Designing a minibinder against pyridoxal phosphate homeostasis protein

The target is pyridoxal phosphate homeostasis protein from Leptospiraceae.

Target sequence: MGVLESYQKIYEELQQLRSENPPTLIAVSKFQPIEKIKEAIGCGVVHFGENRIQEGIEKFSQWLKDKNTSLVLHHIGPVQSGTLRKLFLGYSYAHGVGSVGIVNELLTRALREEKKILYFLQANLTGENTKHGFERKELIEILKQKEKLSNTYCKLEGLMVMGPSDGDLTKTREVFRELSKFKKDYIPEAKLSMGMSGDYKIAIEEGSDFVRIGSAIFGERN

Starting binder sequence: GLSPREQEIVQQMENFLALFAVAVARRNGSDDITLTPEELEKYMRFFFRLRFGSDDDPDDFDEPLN

Predicted complex (target, then binder):
């Protein structure tokens, strides 16, 4: 019922499902009021996910200004050229890097800002036209250049995927399994960002390193 | 010759261009990752704007191809 109880329940489930190297639990706080965020931080939650860059900066500003904060802010929406530079006001991770142009902008902006960020290449393995991300062939080609996908400030952390829009769990497992096999074949050092409220248990079974869970932690969005 | 800082910037630009060359080749259905002179000029200008340009004047540049 409260944020602490919901978070602890999910955290314990992650430990039970994969006791060695459990995934990082990202508390997706998009649309949540600052009071829910204060409650979560007071309970020891460290990793937060925000879909809209500016909203996240404003909501977390008091902790982002604190040099002693343990806060780790993840951008979990599509990274877009017009707002990308604002990531460097407080985000440690960007999970939705879906094109070569955005990769180049992020790499270049990090050098200009002299600020560290980690990022994921978002794969589109469902074949849906409305999904953001690299298609499989695009990923294979760009990963041939993987040494150019990181610099002093901006590091490629891994790969991200979402399951199909209809939420079908059989198809979702196939997508996550495909990403895990892709990692093994092309970039075995990569971390995997996959799994949300409806499918995180499957994602953990298929080897996810980061899960992005919102409503199961915070309840109704406001 | 180039100073160590200038060599670093050239390397950054070369990496930037190399990634776009891969994207353009795939878009064109080609194994040839060579940029045309027009593409090279466009992406070099884009690199320098991103790296050194003003945030207050974005309207002279195209969005990247990918």
């Amino acid at each position: 019922m409260g944020v602490l109880e919901s978070y602890q329940k999910i955290y314990e489930e992650l430990q039970q499902l994969r006791s060695e190297n459990p995934p990082t639990l990202i508390a997706v706080s998009k649309f949540q009021p600052i009071e829910k965020i204060k409650e979560a931080i007071g309970c020891g939650v460290v990793h937060f996910g925000e879909n809209r860059i500016q909203e996240g900066i404003e909501k977390f500003s008091q902790w982002l200004k604190d040099k002693n904060t343990s806060l780790v802010l993840h951008h979990i929406g599509p990274v877009q050229s017009g707002t990308l530079r604002k990531l460097f006001l407080g985000y440690s991770y960007a999970h939705g890097v879906g094109s070569v142009g955005i990769v180049n902008e992020l790499l270049t902006r990090a050098l200009r800002e002299e600020k560290k960020i980690l990022y994921f290449l978002q794969a589109n393995l469902t074949g849906e036209n409305t999904k953001h991300g690299f298609e499989r062939k695009e990923l294979i080609e760009i990963l041939k250049q993987k040494e150019k996908l990181s610099n002093t400030y901006c590091k490629l952390e891994g790969l991200m995927v979402m399951g199909p829009s209809d939420g079908d769990l059989t198809k979702t497992r196939e997508v996550f399994r495909e990403l895990s096999k892709f990692k093994k074949d092309y970039i075995p050092e990569a971390k995997l960002s996959m799994g949300m409220s409806g499918d995180y248990k499957i994602a953990i079974e298929e080897g996810s390193d980061f899960v992005r869970i919102g409503s199961a932690i915070f309840g109704e969005r406001n | 010759g180039l100073s160590p800082r200038e060599q670093e910037i050239v390397q950054q630009m070369e990496n930037f261009l190399a990634l776009f060359a891969v994207a353009v080749a795939r878009r064109n259905g080609s194994d040839d990752i060579t940029l045309t002179p027009e593409e090279l000029e466009k992406y070099m200008r884009f690199f320098f704007r991103l790296r050194f340009g003003s945030d207050d004047d974005p309207d002279d540049f195209d969005e990247p191809l990918n």

All structures and binding effects described here are computed predictions, not measurements.

The first variant, Phe16→Pro + Leu50→Gln + Gly53→Asp + Asn66→Arg, is far less likely to bind than the starting design, by the model. It cannot be placed reliably on the target. In the starting binder, Phe16 in the first helix meets target Asn104, while the backbones of Leu50 in the second helix and Gly53 in the following loop hydrogen-bond to target Arg112. Proline may disrupt the first helix, though the substitutions cannot be judged separately. The starting design remains the incumbent, the best so far.

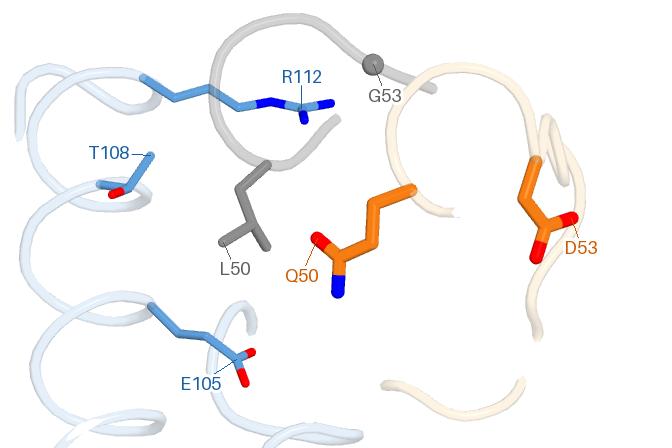
Leu50→Gln and Gly53→Asp overlaid on the earlier pose near target Glu105, Thr108 and Arg112, with old side chains gray, new ones orange and target residues blue. These views use one predicted model apiece and draw its polar contacts as dashes; the text counts only contacts that most of the models share.

Phe20→Leu + Val22→Leu is predicted to bind more weakly. In the binder's first helix, Phe20 rests against target Gly101 and Asn104, and Val22 against target Glu141 and Gln145. Both leucines only graze the target, and binder Leu19 loses contact with target Ile142 and Lys148. Shape seems to matter here as well as hydrophobicity.

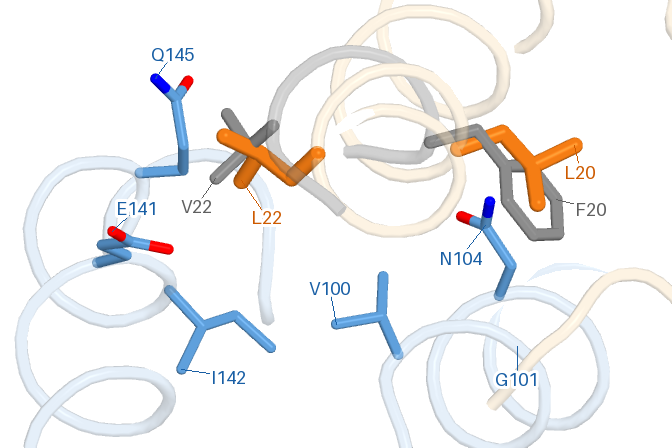
Val22→Leu and Phe20→Leu with target Val100, Gly101, Asn104, Glu141, Ile142 and Gln145.

Arg51→Gln + Asp59→Ile is predicted to stabilize the complex and becomes the incumbent. In the binder's second helix, Gln51 keeps the contact with target Thr108 and trades Leu111 for Arg112. In the loop, Ile59 makes a backbone hydrogen bond to target Ser81, where aspartate had no lasting contact. Binder Arg5 also engages target Leu111 and Glu114. Removing a positive charge near the target's arginines may help, but neither substitution is tested alone.

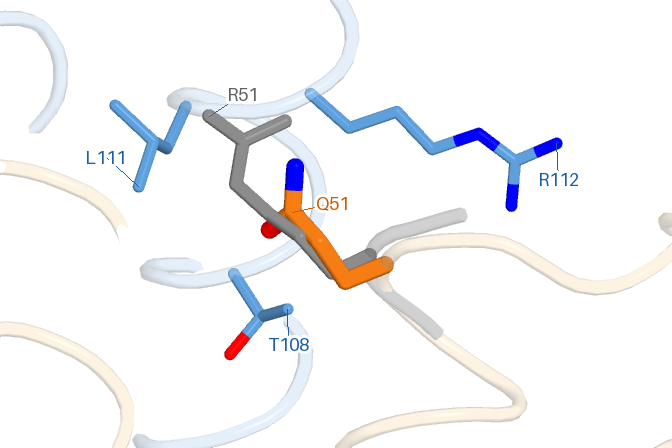
Arg51→Gln with target Thr108, Leu111 and Arg112.

Weaker binding is predicted for Phe16→Ser + Arg26→Tyr + Phe47→Gln + Arg49→Tyr. The binder gains hydrogen bonds from Ser16, Tyr26 and Tyr49 to target Asn104, Glu135 and Ser81, respectively. However, Gln47 in the second helix gives up the contact that phenylalanine made with target Thr108. The new polar bonds may not repay the loss of two hydrophobic rings.

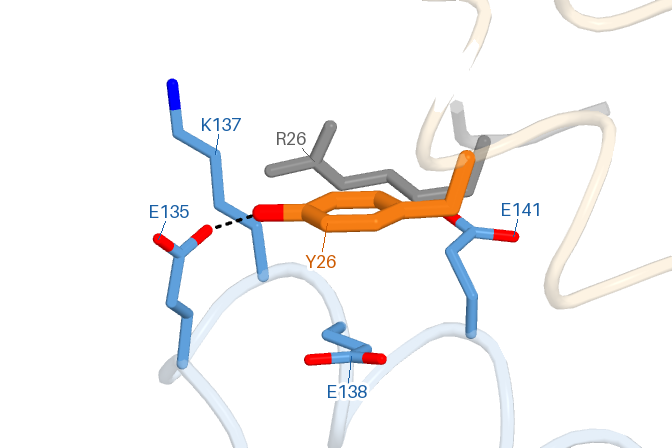
Arg26→Tyr with target Glu135, Lys137, Glu138 and Glu141.

Ile9→Trp + Leu19→Glu + Phe20→Glu + Asp55→Tyr is much less likely to bind, by the model, which finds no dependable arrangement for the pair. The incumbent's Leu19 nestles among target Asn104, Ile142, Gln145, Lys148 and Leu149, and its Phe20 covers target Val100 and Gly101. Burying carboxylates against these partly nonpolar surfaces would probably be costly.

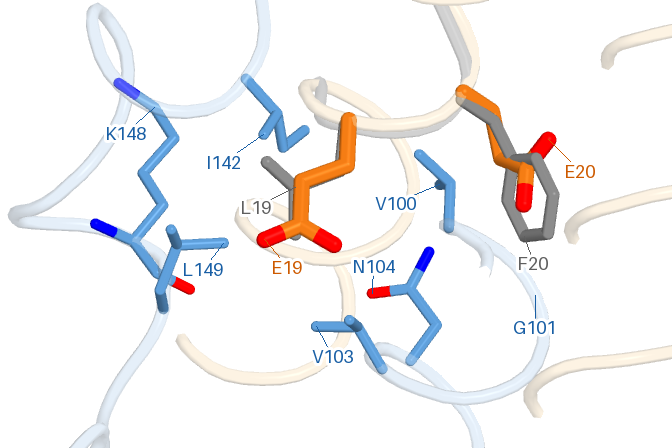
Leu19→Glu and Phe20→Glu overlaid on the earlier pose near target Val100, Asn104, Ile142 and Leu149.

Gln51→Tyr + Asp55→Gln leaves predicted binding about the same, so the incumbent stays. Binder Tyr51 adds contact with target Leu111 and a backbone hydrogen bond to Arg112. In the binder's loop, Gln55 replaces aspartate's salt bridges to target Arg109 and Arg112 with hydrogen bonds to Arg85 and Glu113. Gains and losses may cancel, or those salt bridges may contribute little.

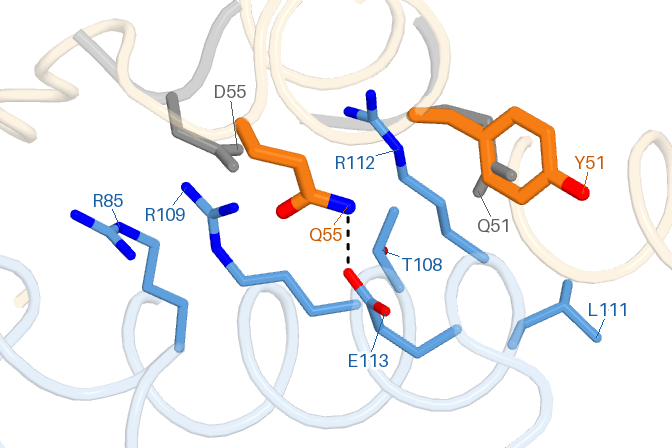
Asp55→Gln and Gln51→Tyr with target Arg85, Thr108, Arg109, Leu111, Arg112 and Glu113.

By the model, Glu8→Lys + Phe20→Tyr + Val22→Gly + Leu50→Lys is far less likely to bind, and its position on the target is uncertain. The incumbent's Glu8, in the first helix, hydrogen-bonds to target Thr152, and its Leu50 lies against target Glu105 and Thr108. Lysine at 50 would bring positive charge near target Arg109 and Arg112, while glycine could loosen the binder's first helix.

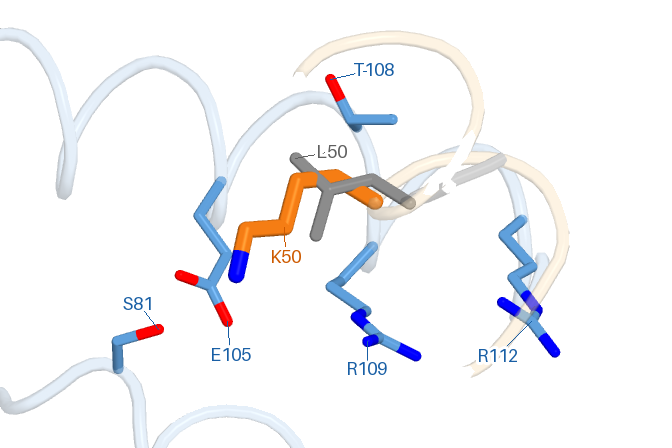
Leu50→Lys overlaid on the earlier pose near target Glu105, Thr108, Arg109 and Arg112.

Asn15→Ser + Asp55→Glu makes little difference to predicted binding and is not kept. Ser15, in the binder's first helix, still touches target Lys148. Binder Glu55 forms a salt bridge with target Arg85 in place of those with Arg109 and Arg112, and comes near the like-charged Glu113. This arginine-rich patch appears to offer an acid alternative partners.

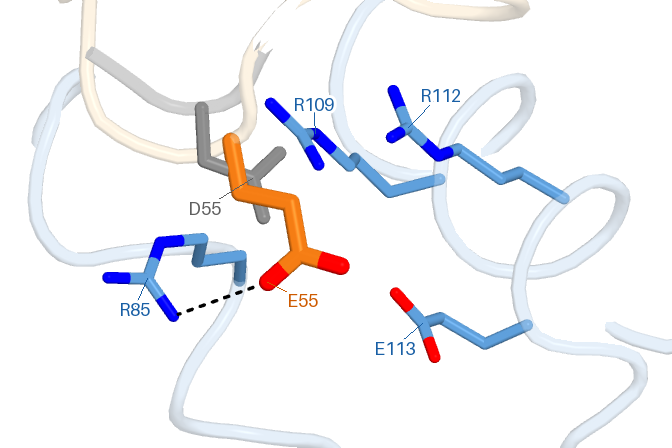
Asp55→Glu with target Arg85, Arg109, Arg112 and Glu113.

Glu8→Ile + Leu19→Ser + Phe20→Val + Leu50→Tyr is much less likely to bind, by the model, and yields no trustworthy complex. Isoleucine cannot make binder Glu8's side-chain hydrogen bond to target Thr152. Serine and valine would also leave less bulk where the binder's first helix covers target Val100, Ile142 and Leu149, a plausible part of the loss.

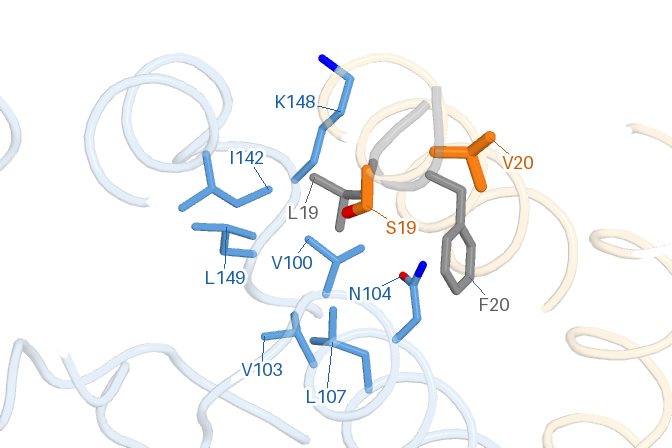
Leu19→Ser and Phe20→Val overlaid on the earlier pose near target Val100, Asn104, Ile142 and Leu149.

With Asp55→Glu + Ile59→Asn, predicted binding is essentially unchanged and the incumbent stands. Binder Glu55 pairs with target Arg85 and Arg109, again near Glu113, while Asn59 lacks the backbone hydrogen bond to target Ser81. This suggests that neither that bond nor isoleucine at 59 is essential.

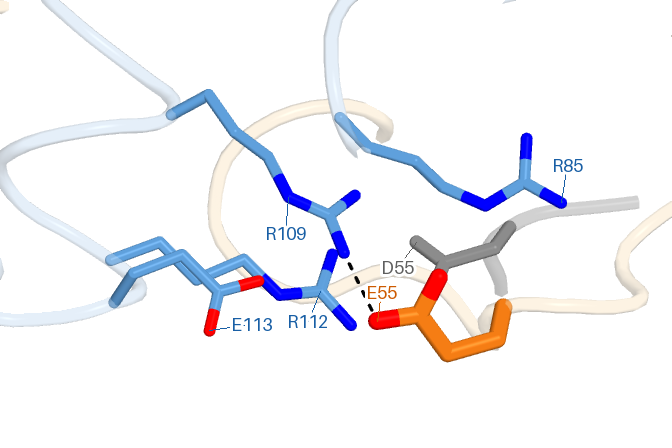
Asp55→Glu with target Arg85, Arg109, Arg112 and Glu113.

Glu8→Pro + Arg26→Gln + Phe52→Val + Phe61→Leu is predicted to destabilize the complex greatly. Binder Pro8 loses glutamate's contacts with target Leu111 and Thr152, and nearby Arg5 loses contacts with target Leu111 and Glu114. Binder Gln26 shifts from target Glu138 to Glu141, while Leu61 preserves phenylalanine's contacts. Proline may be unsettling the start of the first helix.

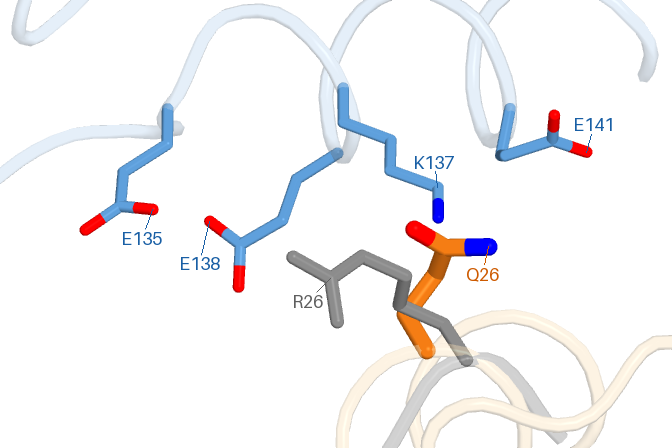
Arg26→Gln with target Glu135, Lys137, Glu138 and Glu141.

Phe16→Gln + Phe20→Asn is predicted to bind more weakly, although binder Gln16 hydrogen-bonds to target Thr108 and Asn20 to target Asn104. Position 20 no longer covers target Val100 and Gly101, and binder Leu19 loses touch with target Asn104. Hydrogen bonds again seem a poor exchange for nonpolar bulk on this face of the helix.

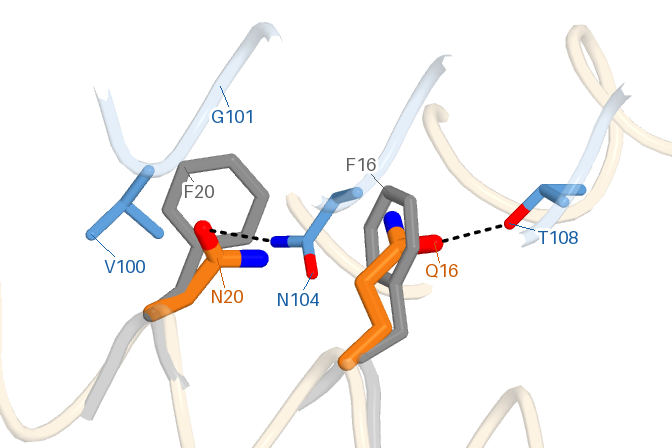
Phe20→Asn and Phe16→Gln with target Val100, Gly101, Asn104 and Thr108.

Much weaker binding is predicted for Leu19→Ile + Ala23→Ile + Leu50→Phe + Asp55→Pro. Binder Ile19 trades target Gln145 for Val100, Ile23 adds target Glu138, and Phe50 retains leucine's partners. Binder Pro55 loses the salt bridges, but so did glutamine at little apparent cost. The contacts do not explain so large a drop.

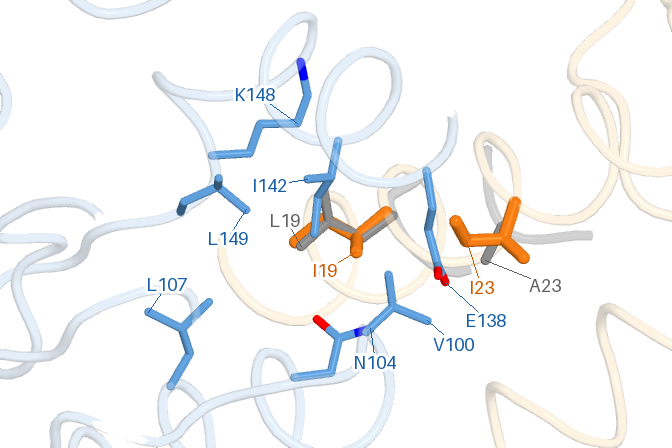
Leu19→Ile and Ala23→Ile with target Val100, Asn104, Glu138, Ile142 and Leu149.

Arg5→Gln + Glu8→Gln + Arg26→Lys + Leu50→Met is predicted to destabilize the complex severely. Binder Gln8 and Met50 preserve the earlier contacts, but Gln5 loses arginine's salt bridge to target Glu114 and its hydrogen bond to the Leu111 backbone. Binder Asp55 also parts from the target's arginines. Weakened charge pairing in both places may contribute.

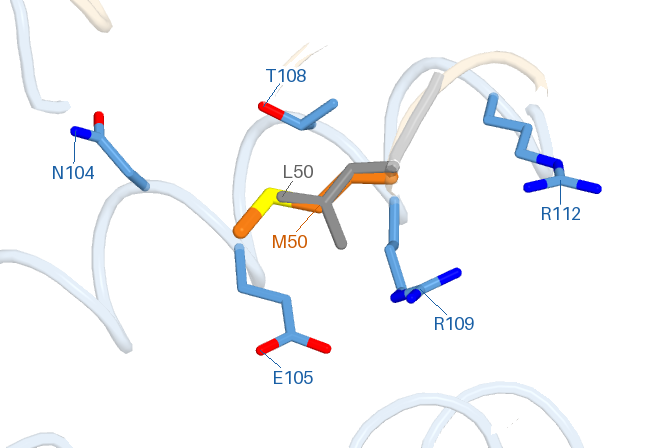
Leu50→Met with target Asn104, Glu105, Thr108, Arg109 and Arg112.

Phe20→Met + Val22→Ile + Arg26→His + Ser54→Asp is predicted to bind more tightly and becomes the incumbent. Binder Ile22 adds contact with target Ile142, as Leu19 loses it, and His26 hydrogen-bonds to Glu135 in a target loop. Binder Met20 touches the target only lightly. Binder Asp54 makes no persistent contact, but nearby Asp56 gains a salt bridge to target Arg109. A better fit along the first helix and a more acidic loop could both contribute.

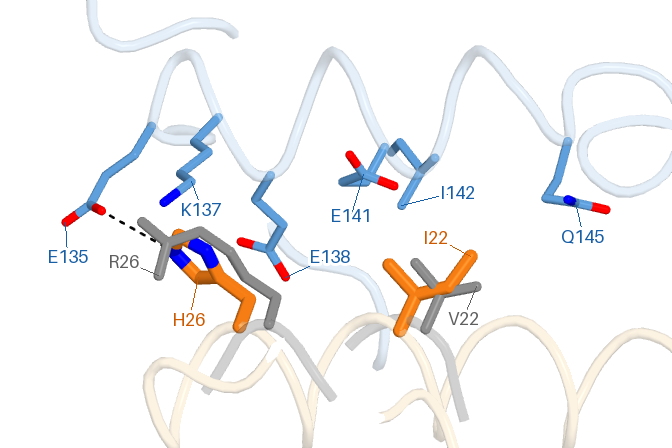
Arg26→His and Val22→Ile with target Glu135, Lys137, Glu138, Glu141, Ile142 and Gln145.

Arg5→Tyr + Gln12→Lys + Phe16→Met + Phe61→Tyr is far less likely to bind, by the model, with no reliable placement. The incumbent's Gln12, in the first helix, lies against target Leu107 and Leu111 and hydrogen-bonds to Asn151, while its loop residue Phe61 touches target Gly101. Lysine may suit the leucine patch poorly, and tyrosine cannot replace binder Arg5's salt bridge.

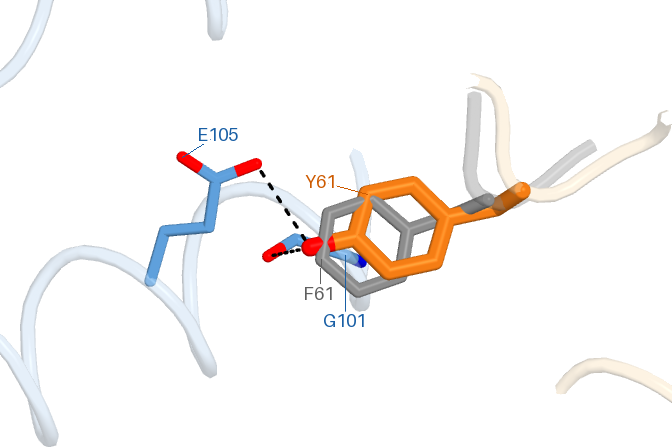
Phe61→Tyr with target Gly101 and Glu105.

Glu8→Asp + Phe16→Leu + Ala23→Ser + Leu50→Pro is predicted to bind much more weakly. Binder Asp8 keeps glutamate's contacts, and Ser23 adds a hydrogen bond to target Glu138, but Leu16 loses the backbone bond to target Asn104. Binder Pro50 disengages, Gln51 leaves target Thr108, and Gly53 loses its bond to target Arg112. Proline probably distorts the end of the second helix.

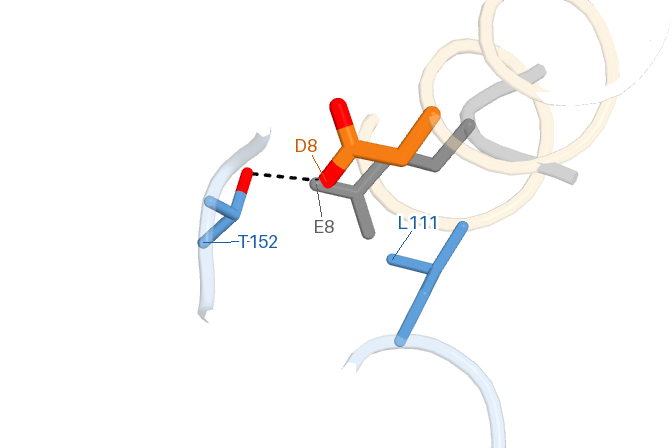
Glu8→Asp with target Leu111 and Thr152.

Asn15→Ile + Ile22→Val + Ala23→Leu + His26→Gln is predicted to destabilize the complex. Binder Ile15 and Leu23 reach no new partners, Val22 loses target Glu141 and Ile142, and Gln26 loses the hydrogen bond to target Glu135. This is consistent with Ile22 and His26 being useful, without isolating either.

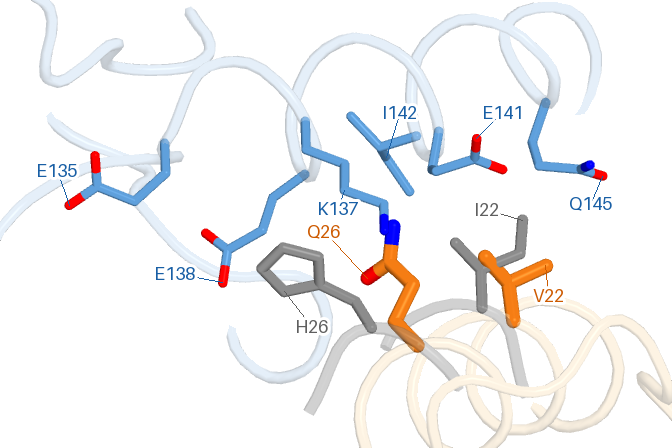
His26→Gln and Ile22→Val with target Glu135, Glu138, Glu141, Ile142 and Gln145.

The best design carries Phe20→Met + Val22→Ile + Arg26→His + Arg51→Gln + Ser54→Asp + Asp59→Ile. It has a confidently modelled interface and is predicted to bind far more tightly than the starting design.

Final binder sequence: GLSPREQEIVQQMENFLALMAIAVAHRNGSDDITLTPEELEKYMRFFFRLQFGDDDDPIDFDEPLN

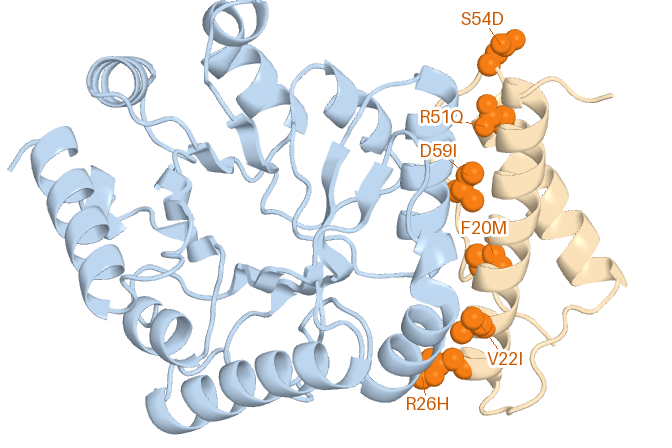
The final complex, with the target pale blue, the binder pale orange and side chains that differ from the start shown as orange spheres.

The predictions favor a first helix with polar contacts at its ends and a hydrophobic middle. Binder Arg5 pairs with target Glu114, Glu8 and Gln12 bond to target Thr152 and Asn151, and His26 reaches target Glu135. Between them, binder Phe16 meets target Asn104, Leu19 meets Lys148 and Leu149, Ile22 meets Ile142, and the small Ala23 meets Val100. Position 20 accommodates phenylalanine or methionine.

In the second helix, the predictions favor binder Phe47, Leu50 and a neutral residue at 51 against target Thr108, followed by an acidic loop facing target Arg85 and Arg109. Binder positions 55 and 59 allow some variation. The predictions disfavor proline within the helices, polar replacements at 16, 19 and 20, and changes to Arg5, Glu8 or Leu50, although all these preferences are inferred from substitutions made in combination.